User: A lone arginine sits among tryptophans at this site on the Type I restriction enzyme R protein N-terminal domain-containing protein from a Bacteroidota bacterium. How does my nanobody meet it?

Target: MKETLYDPVRRRVVVATPEEKVRQGFIHTLLKQGYPLSAIQVEYKVGRGRFDVAVLKQDGSLWLLAECKASSTAAAESQWLRTWAQLRRYAQALPPVHHWVVVWGSHVWCWKADTGQLLEALPPYPA

Starting nanobody: DVQLVESGGGLVQPGGSLRLSCAASESTLSKYFMAWYRQGPGEQRELVAVITTEGKTGYADSVKGRFTISRDNAKNMVYLLMSNLRPEDTAVYYCNRLLAPPWGQGTQVTVSS

Co-folded model of the target and the binder:
């Protein structure tokens, strides 16, 4: 018996893999904080990259790009390094984005893209 | 604006050790994930080590077990302790905030017998 979740962005039931649970938990967090559902995209392609979650501003520009990872044990360090190296490369090659996000299990890290400053919380969605 | 200065490089024999330092002159580093990168002759820059704001670390496979990244937030410093150095570790080493743009000058490490 496979556990499933409803994905409101894709409007379908999806298999609740560990990574999908992380993605849907993050989507729920965004919605609870007042982000409009219509601004949220999943499996978002930009340049040569693909991101688990993207949030667009009303004008179509990128508010945040997020990678979602299920928690793991001893392999976590190399997965961290690869994720962060990928984000650094993307920051140099992609259109401007306001925030980079990594969601790792229940932890959320959000950075201002222009300074690299780690924020204490997800920023509010801009009106 | 954060300006970062790397130091501590030099010429060392294989098997030797060096401690690289990274200082910020005008900003507090404690709010940033910090990283060491390196670029060998004719190579692209690669991420070598990362340290989070909480002190968790990550390393490239090529240096795991030999290099240690650390931070001292009270002194506003980041370090890379390199031990059991090999000729392939020869590179210019750069300290930077994990997701911020420009590179500093770096510090040269040369491992040669």
């Amino acid at each position: 018996m496979k556990e499933t979740l409803y994905d409101p962005v894709r409007r379908r039931v999806v298999v609740a893999t560990p990574e999908e649970k992380v993605r849907q938990g993050f989507i729920h967090t965004l919605l609870k904080q007042g982000y409009p559902l219509s601004a949220i995209q999943v499996e978002y392609k930009v340049g040569r990259g693909r991101f688990d979650v993207a949030v667009l501003k009303q004008d179509g520009s990128l508010w945040l790009l997020a990678e979602c990872k299920a928690s793991s044990t001893a392999a976590a360090e190399s997965q961290w390094l690869r994720t962060w190296a990928q984000l650094r490369r993307y920051a140099q090659a992609l259109p401007p984005v306001h925030h980079w996000v990594v969601v790792w299990g229940s932890h959320v890290w959000c950075w201002k893209a222009d300074t690299g400053q780690l924020l204490e919380a997800l920023p509010p969605y801009p009106a | 604006d954060v300006q970062l200065v790397e130091s501590g490089g030099g010429l060392v024999q294989p098997g030797g050790s060096l401690r690289l330092s990274c200082a910020a002159s005008e900003s507090t580093l404690s709010k940033y994930f910090m990283a060491w990168y390196r670029q060998g002759p004719g190579e692209q820059r690669e991420l070598v080590a990362v340290i989070t704001t909480e002190g968790k670390t990550g390393y490239a496979d090529s240096v795991k077990g030999r290099f240690t990244i650390s931070r001292d937030n009270a002194k506003n410093m980041v370090y890379l302790l390199m031990s059991n150095l090999r000729p392939e570790d020869t590179a210019v080493y750069y300290c930077n905030r994990l997701l911020a743009p420009p590179w500093g000058q770096g510090t040269q490490v040369t491992v040669s017998s």

Expert: Every structure and outcome here comes from computation, with no affinity measured. Numbering runs sequentially along each chain, without an antibody scheme.

The target's Arg88 hydrogen-bonds to the backbone of the binder's CDR3 loop and rests against framework Trp103. Nearby, binder Phe33 and Leu99 cover target tryptophans, while the backbone of binder Lys31 pairs with that of target Leu118.

User: The first candidate is Phe33Lys, in CDR1. Phe33 lies against the target's Trp84, Trp109, Trp111 and Leu118. How does it fare?

Expert: It comes out far behind the start in the prediction, with no reliable binding pose. Lysine probably cannot replace a flat ring among these nonpolar side chains, and burying its charge would be costly.

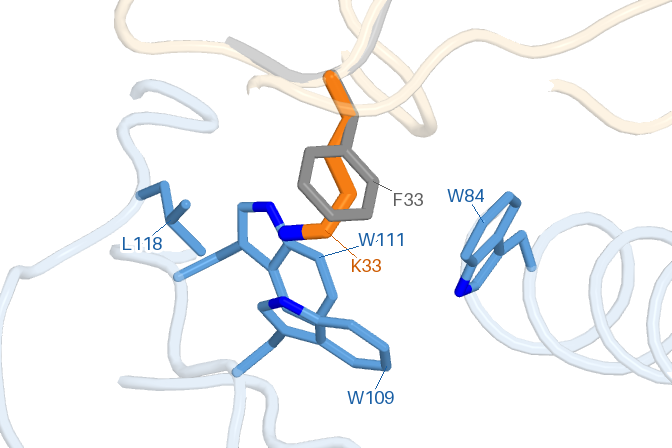
Phe33Lys laid onto the earlier pose by Trp84, Trp109, Trp111 and Leu118, with the old side chain gray, the new orange and target residues blue. Dashes in these pictures mark polar contacts in a single prediction; the discussion ignores those that don't recur across predictions.

User: What about Phe33Leu with Val50Ile, Glu54Asp and Tyr59Leu in CDR2? Val50 touches target Trp84, Glu54 has no lasting contact, and Tyr59 grazes Glu77 and Leu81.

Expert: The set is predicted to impair binding severely, and no dependable complex emerges. Leucine may cover the tryptophans less well than phenylalanine, but any of the replacements could contribute.

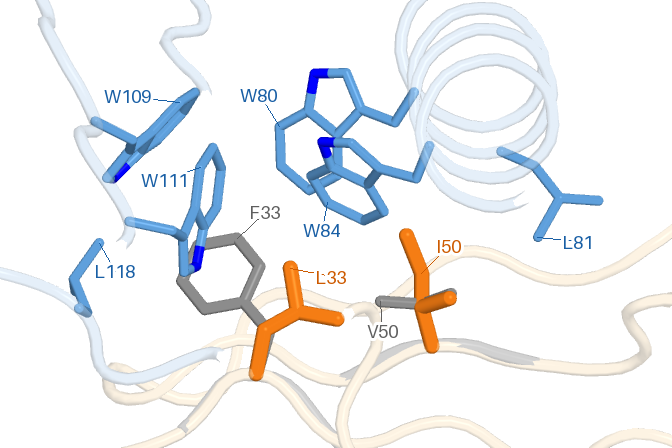
Phe33Leu and Val50Ile laid onto the earlier pose near Trp84, Trp109 and Trp111.

User: And Ala100Ser with Pro101Asp, in CDR3? Ala100's backbone bonds to target Arg88, while Pro101 only brushes Arg88 and Asp114.

Expert: This pair comes out ahead in the prediction and becomes the running best. Ser100 keeps the backbone bond, Asp101 hardly reaches Arg88, and binder Thr52 now meets target Trp80. No salt bridge appears, so the contacts explain little; removing proline may let the loop relax.

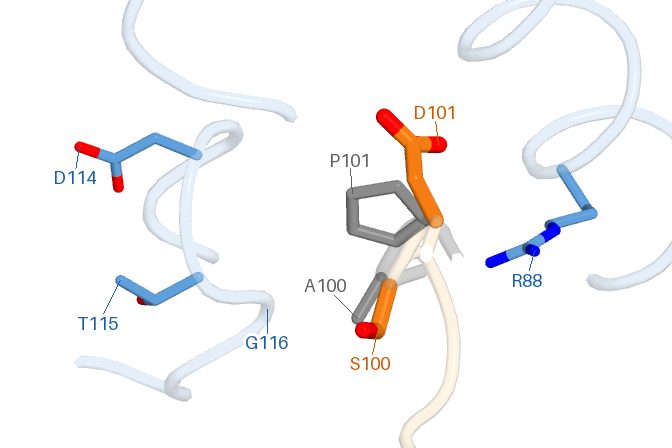
Ala100Ser and Pro101Asp near Arg88, Asp114 and Thr115.

User: Next come Thr52Tyr, Leu99Ile, Ser100Ala and Asp101Gly. Thr52, in CDR2, touches target Trp80, Leu99 sits against Leu87, Trp100 and Trp111, and Ser100 and Asp101 lie by Arg88.

Expert: Together they are predicted to improve binding, and all carry forward. Tyr52 packs and hydrogen-bonds with Trp84, which binder Phe33 and Val50 relinquish. Ile99 keeps leucine's partners, Ala100 retains the Arg88 bond and touches Thr115, and Gly101's backbone bonds to Arg88 too. The added hydrogen bonds plausibly help, though no single replacement can take credit.

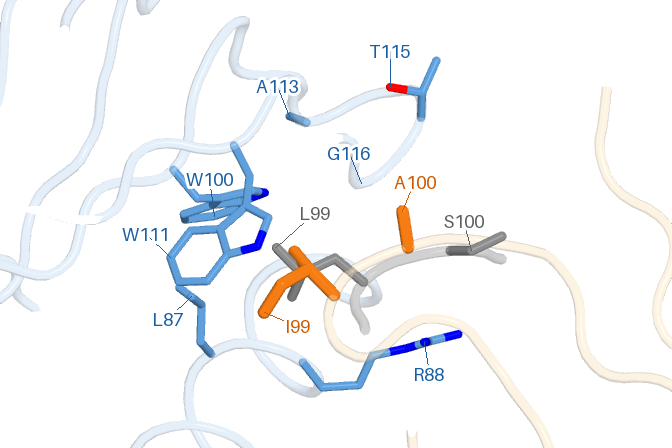
Leu99Ile and Ser100Ala near Leu87, Arg88, Trp111 and Thr115.

User: How about Thr57Ser, Arg97Glu, Leu98Phe and Ile99Leu? Thr57, in CDR2, skims target Glu77. In CDR3, Arg97 bonds to Arg88 through its backbone and to Thr115's backbone, Leu98 touches Trp84, and Ile99 meets Leu87, Trp100 and Trp111.

Expert: The prediction puts this candidate far behind the running best, without a trustworthy pose. Earlier designs accommodate Leu99, so the acid at 97 or the ring at 98 seems the likelier problem.

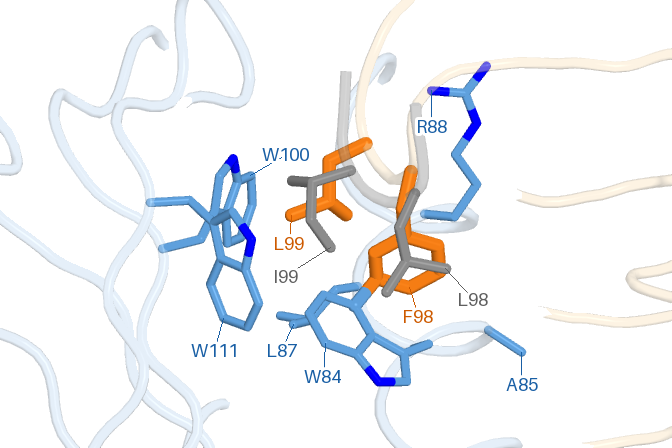
Ile99Leu and Leu98Phe near Trp84, Leu87 and Trp111.

User: What of Ile99Gly with Ala100Tyr? Ile99 occupies that same nonpolar patch, and Ala100 contacts target Arg88 and Thr115.

Expert: They are predicted to impair binding greatly, leaving the nanobody's placement uncertain. Glycine presumably leaves the patch bare, while tyrosine may crowd a spot that accepts alanine or serine.

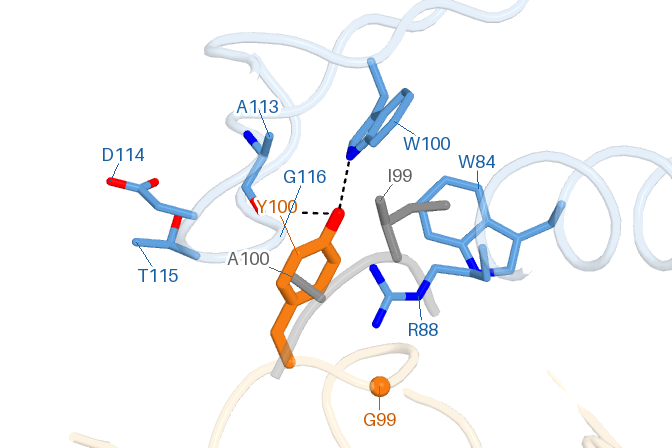
Ala100Tyr and Ile99Gly near Arg88, Trp100 and Thr115.

User: And Gly101Trp alone, where the binder's backbone bonds to target Arg88?

Expert: It comes out far behind in the prediction, with no convincing pose. Proline and aspartate both permit a complex here, so tryptophan's bulk probably disturbs the loop around Arg88.

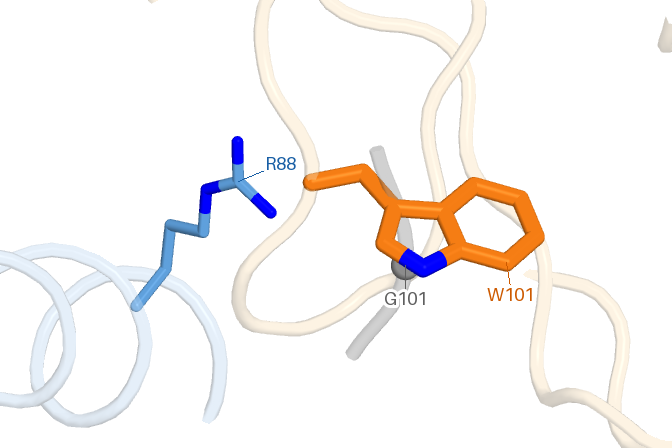
Gly101Trp beside Arg88.

User: Leu98 rests on target Trp84. What does Leu98Gln do?

Expert: That replacement is predicted to impair binding sharply, and the model finds no secure arrangement. Glutamine is similar in size but polar, which suggests this face of Trp84 needs a hydrocarbon partner.

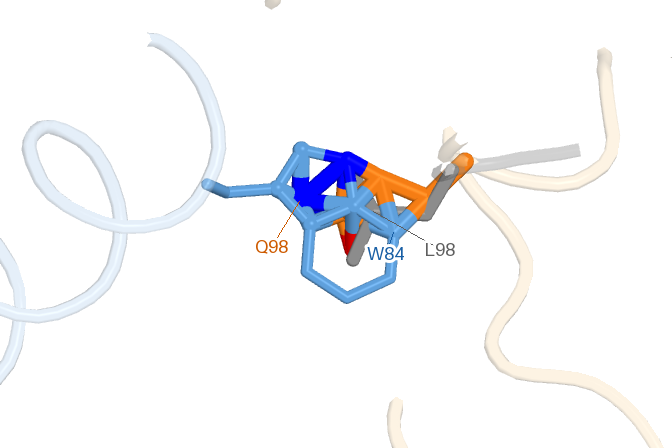
Leu98Gln beside Trp84.

User: Now take Thr53Lys and Gly58Lys in CDR2, with Arg97Tyr and Ile99His. Thr53 grazes target Leu118, and Gly58 grazes Glu77 and Leu81. Arg97 bonds to Arg88 and Thr115, and Ile99 covers the Leu87 patch.

Expert: In the prediction, the combination comes out far behind and lacks a credible pose. Histidine may be too polar for the patch, but the added lysines and the tyrosine confound that reading.

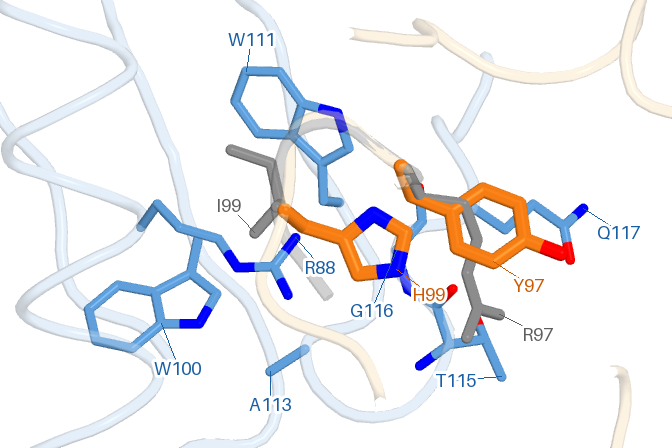
Ile99His and Arg97Tyr laid onto the earlier pose near Arg88, Trp111 and Thr115.

User: What about Thr57Leu with Asn96Arg? Thr57 just reaches target Glu77, and Asn96, in CDR3, just reaches Arg88.

Expert: This pair is predicted to impair binding heavily, and no pose is well supported. Such light contacts say little about why, although an arginine at 96 could repel Arg88.

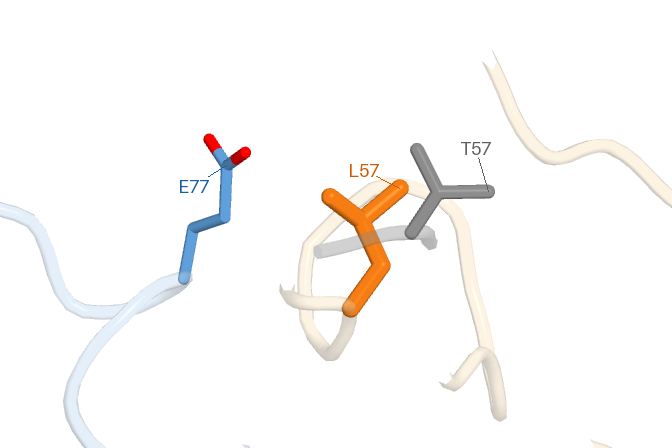
Thr57Leu beside Glu77.

User: And Arg97Asn alone? Arg97 has its backbone bond to target Arg88 and its bond to Thr115's backbone.

Expert: It comes out far ahead in the prediction and becomes the running best. Asn97 keeps both bonds, and neighboring Asn96 now hydrogen-bonds to Arg88. Binder Phe33 regains Trp84 but leaves Leu118, Tyr52 reaches Trp109, and Ile99 leaves Trp100. A short, neutral amide probably lets the loop settle with less positive charge near Arg88. Charge alone may not explain it, since the candidates with glutamate or tyrosine here fare poorly, albeit with other changes.

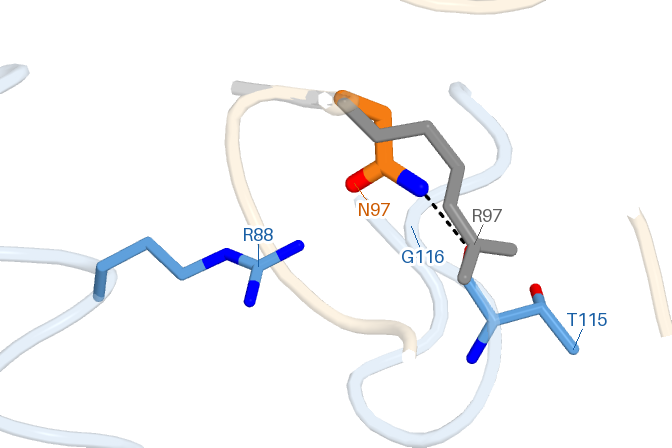
Arg97Asn near Arg88, Thr115 and Gly116.

User: How do Val50Arg and Ile99Leu compare with that? Val50 now only brushes target Leu81 and Trp84, while Ile99 touches Leu87, Trp111, Ala113 and Gly116.

Expert: They come out far behind in the prediction. Arg50 forms a salt bridge with Glu77 and touches Leu81, while Leu99 contacts Trp84 and Trp111. Binder Phe33 loses Trp111, and Leu47 loses Trp84. The new salt bridge apparently cannot offset the rearranged central packing, whichever replacement causes it.

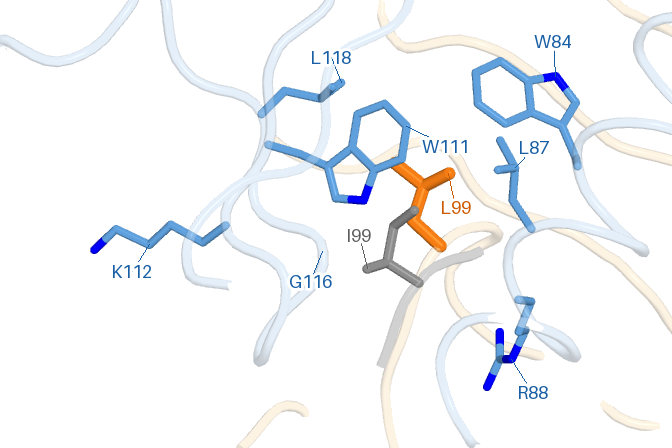
Ile99Leu near Trp84, Leu87 and Trp111.

User: What about Tyr32Leu with Ile99Asn? Tyr32, in CDR1, lies along target Gly116 and Gln117, and Ile99 sits between Leu87 and Trp111.

Expert: The prediction has them far behind the running best, with no settled pose. Asparagine likely suits that oily patch poorly, and leucine may cover the target loop less well than tyrosine.

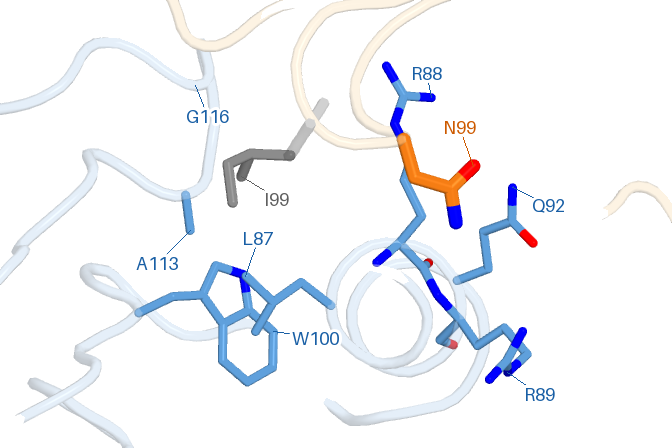
Ile99Asn laid onto the earlier pose near Leu87, Ala113 and Gly116.

User: Consider Phe33Tyr, Tyr59Gly, Asn96Asp and Ile99Val. Phe33 meets target Trp84, Trp109 and Trp111, Tyr59 skims Glu77 and Leu81, Asn96 bonds to Arg88, and Ile99 fills its patch.

Expert: These are predicted to impair binding markedly, and the nanobody shifts. Asp96 forms a salt bridge with Arg88 and bonds to Trp84, but Tyr33 moves to Trp80 and Leu118, and Val99 to Asp114 and Thr115. Gly59 has no lasting contact, and binder Lys31 loses its backbone pairing with Leu118. The displaced packing probably outweighs the charge pair.

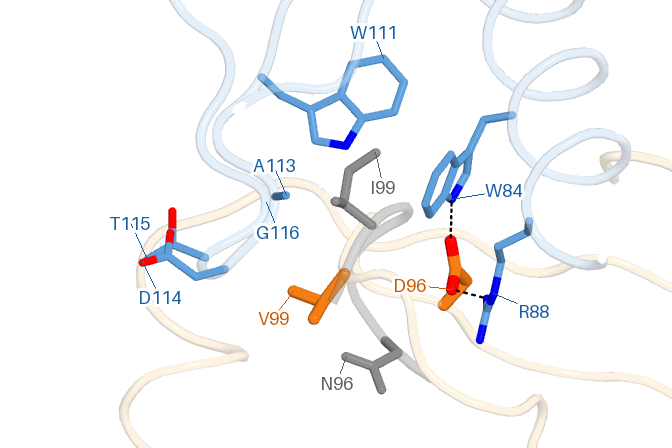
Ile99Val and Asn96Asp near Trp84, Arg88 and Thr115.

User: What does Phe33Tyr do by itself, amid those target tryptophans?

Expert: It comes out far behind in the prediction. Tyr33 hydrogen-bonds to Trp109 and packs with Trp109, Trp111 and Leu118, but no longer Trp84. Binder Tyr52 loses Trp109, Thr53 loses Leu118, and Asn96 loses its bond to Arg88. The site seems too snug to take a hydroxyl without displacing neighbors.

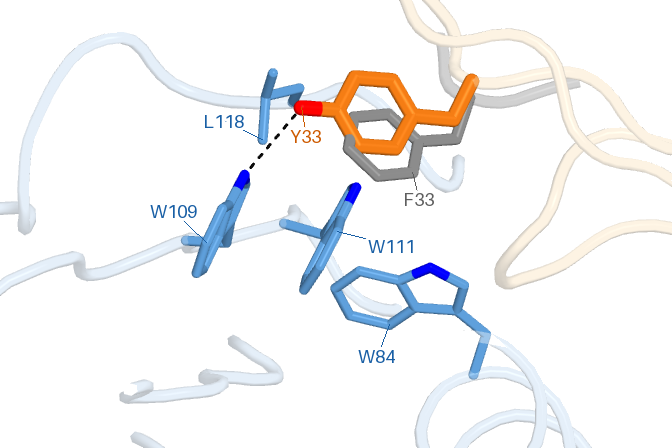
Phe33Tyr among Trp84, Trp109, Trp111 and Leu118.

User: And Tyr52Gln with Ile99Tyr? Tyr52 bonds to target Trp84 and packs with it and Trp109, while Ile99 touches Leu87, Trp111, Ala113 and Gly116.

Expert: The pair is predicted to impair binding substantially. Gln52 touches Trp80 instead, and Tyr99 meets Trp84, Trp111 and Gly116, leaving Leu87 and Ala113. Binder Leu47 loses Trp84 and Ala85, and Asn96 loses its Arg88 bond. Removing one ring and adding another may each disturb the fit.

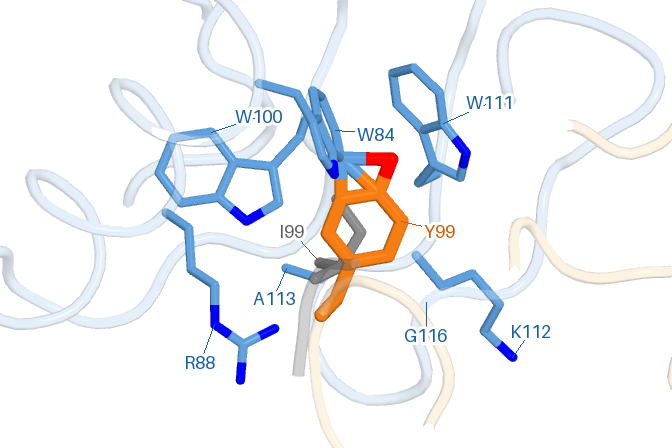
Ile99Tyr near Trp84, Trp111 and Gly116.

User: How about Tyr32His, Thr53Tyr, Asn96Lys and Ile99Ser? Tyr32 touches target Gly116 and Gln117, Thr53 touches Leu118, Asn96 bonds to Arg88, and Ile99 covers its patch.

Expert: This candidate comes out far behind in the prediction, with no reliable complex. Lysine beside Arg88 and a small polar serine in the patch are plausible causes, though neither is isolated.

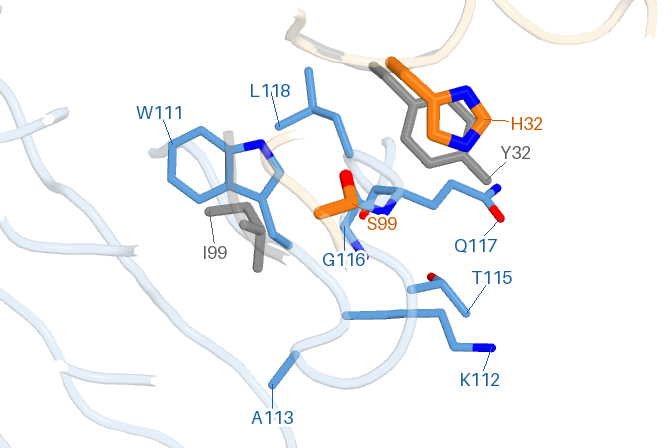
Ile99Ser and Tyr32His laid onto the earlier pose near Trp111, Gly116 and Gln117.

User: Which design is best overall?

Expert: The Arg97Asn candidate, which also carries Thr52Tyr, Leu99Ile and Pro101Gly. It comes out far ahead of the start in the prediction, with a confidently modelled interface.

Final nanobody: DVQLVESGGGLVQPGGSLRLSCAASESTLSKYFMAWYRQGPGEQRELVAVIYTEGKTGYADSVKGRFTISRDNAKNMVYLLMSNLRPEDTAVYYCNNLIAGPWGQGTQVTVSS

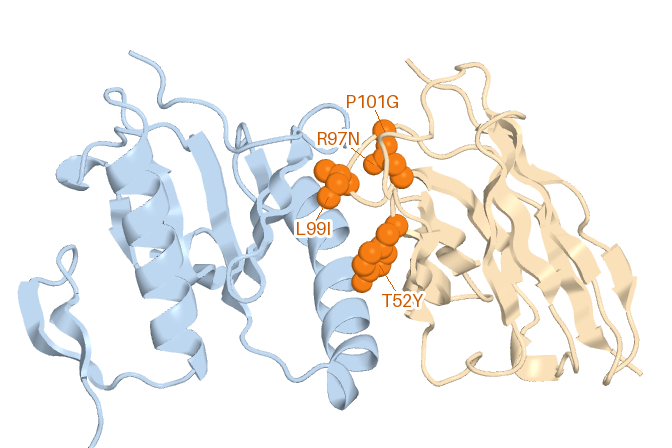
The whole final complex, with the target pale blue, the binder pale orange and side chains that differ from the start as orange spheres.

User: What does this target want from a binder?

Expert: The predictions favor close nonpolar packing on the target's tryptophans: phenylalanine at binder position 33 and leucine at 98, each supported by single replacements. Tyr52 against Trp84 and Trp109, and Ile99 between Leu87 and Trp111, also appear suitable, though they change only in combinations.

Around target Arg88, the predictions favor a compact, neutral CDR3 offering hydrogen bonds: asparagine at 96 and especially 97, with small residues at 100 and 101. Binder Lys31, Tyr32 and Thr53 hold the target's Gly116 to Leu118 stretch, while framework Leu47 and Trp103 rest on the helix.

The predictions disfavor charge or a hydroxyl at 33, a polar side chain at 98 and bulk at 101. More tentatively, they argue against positive charge at 96, a tiny, polar or aromatic residue at 99, and salt bridges gained at the expense of the tryptophan packing.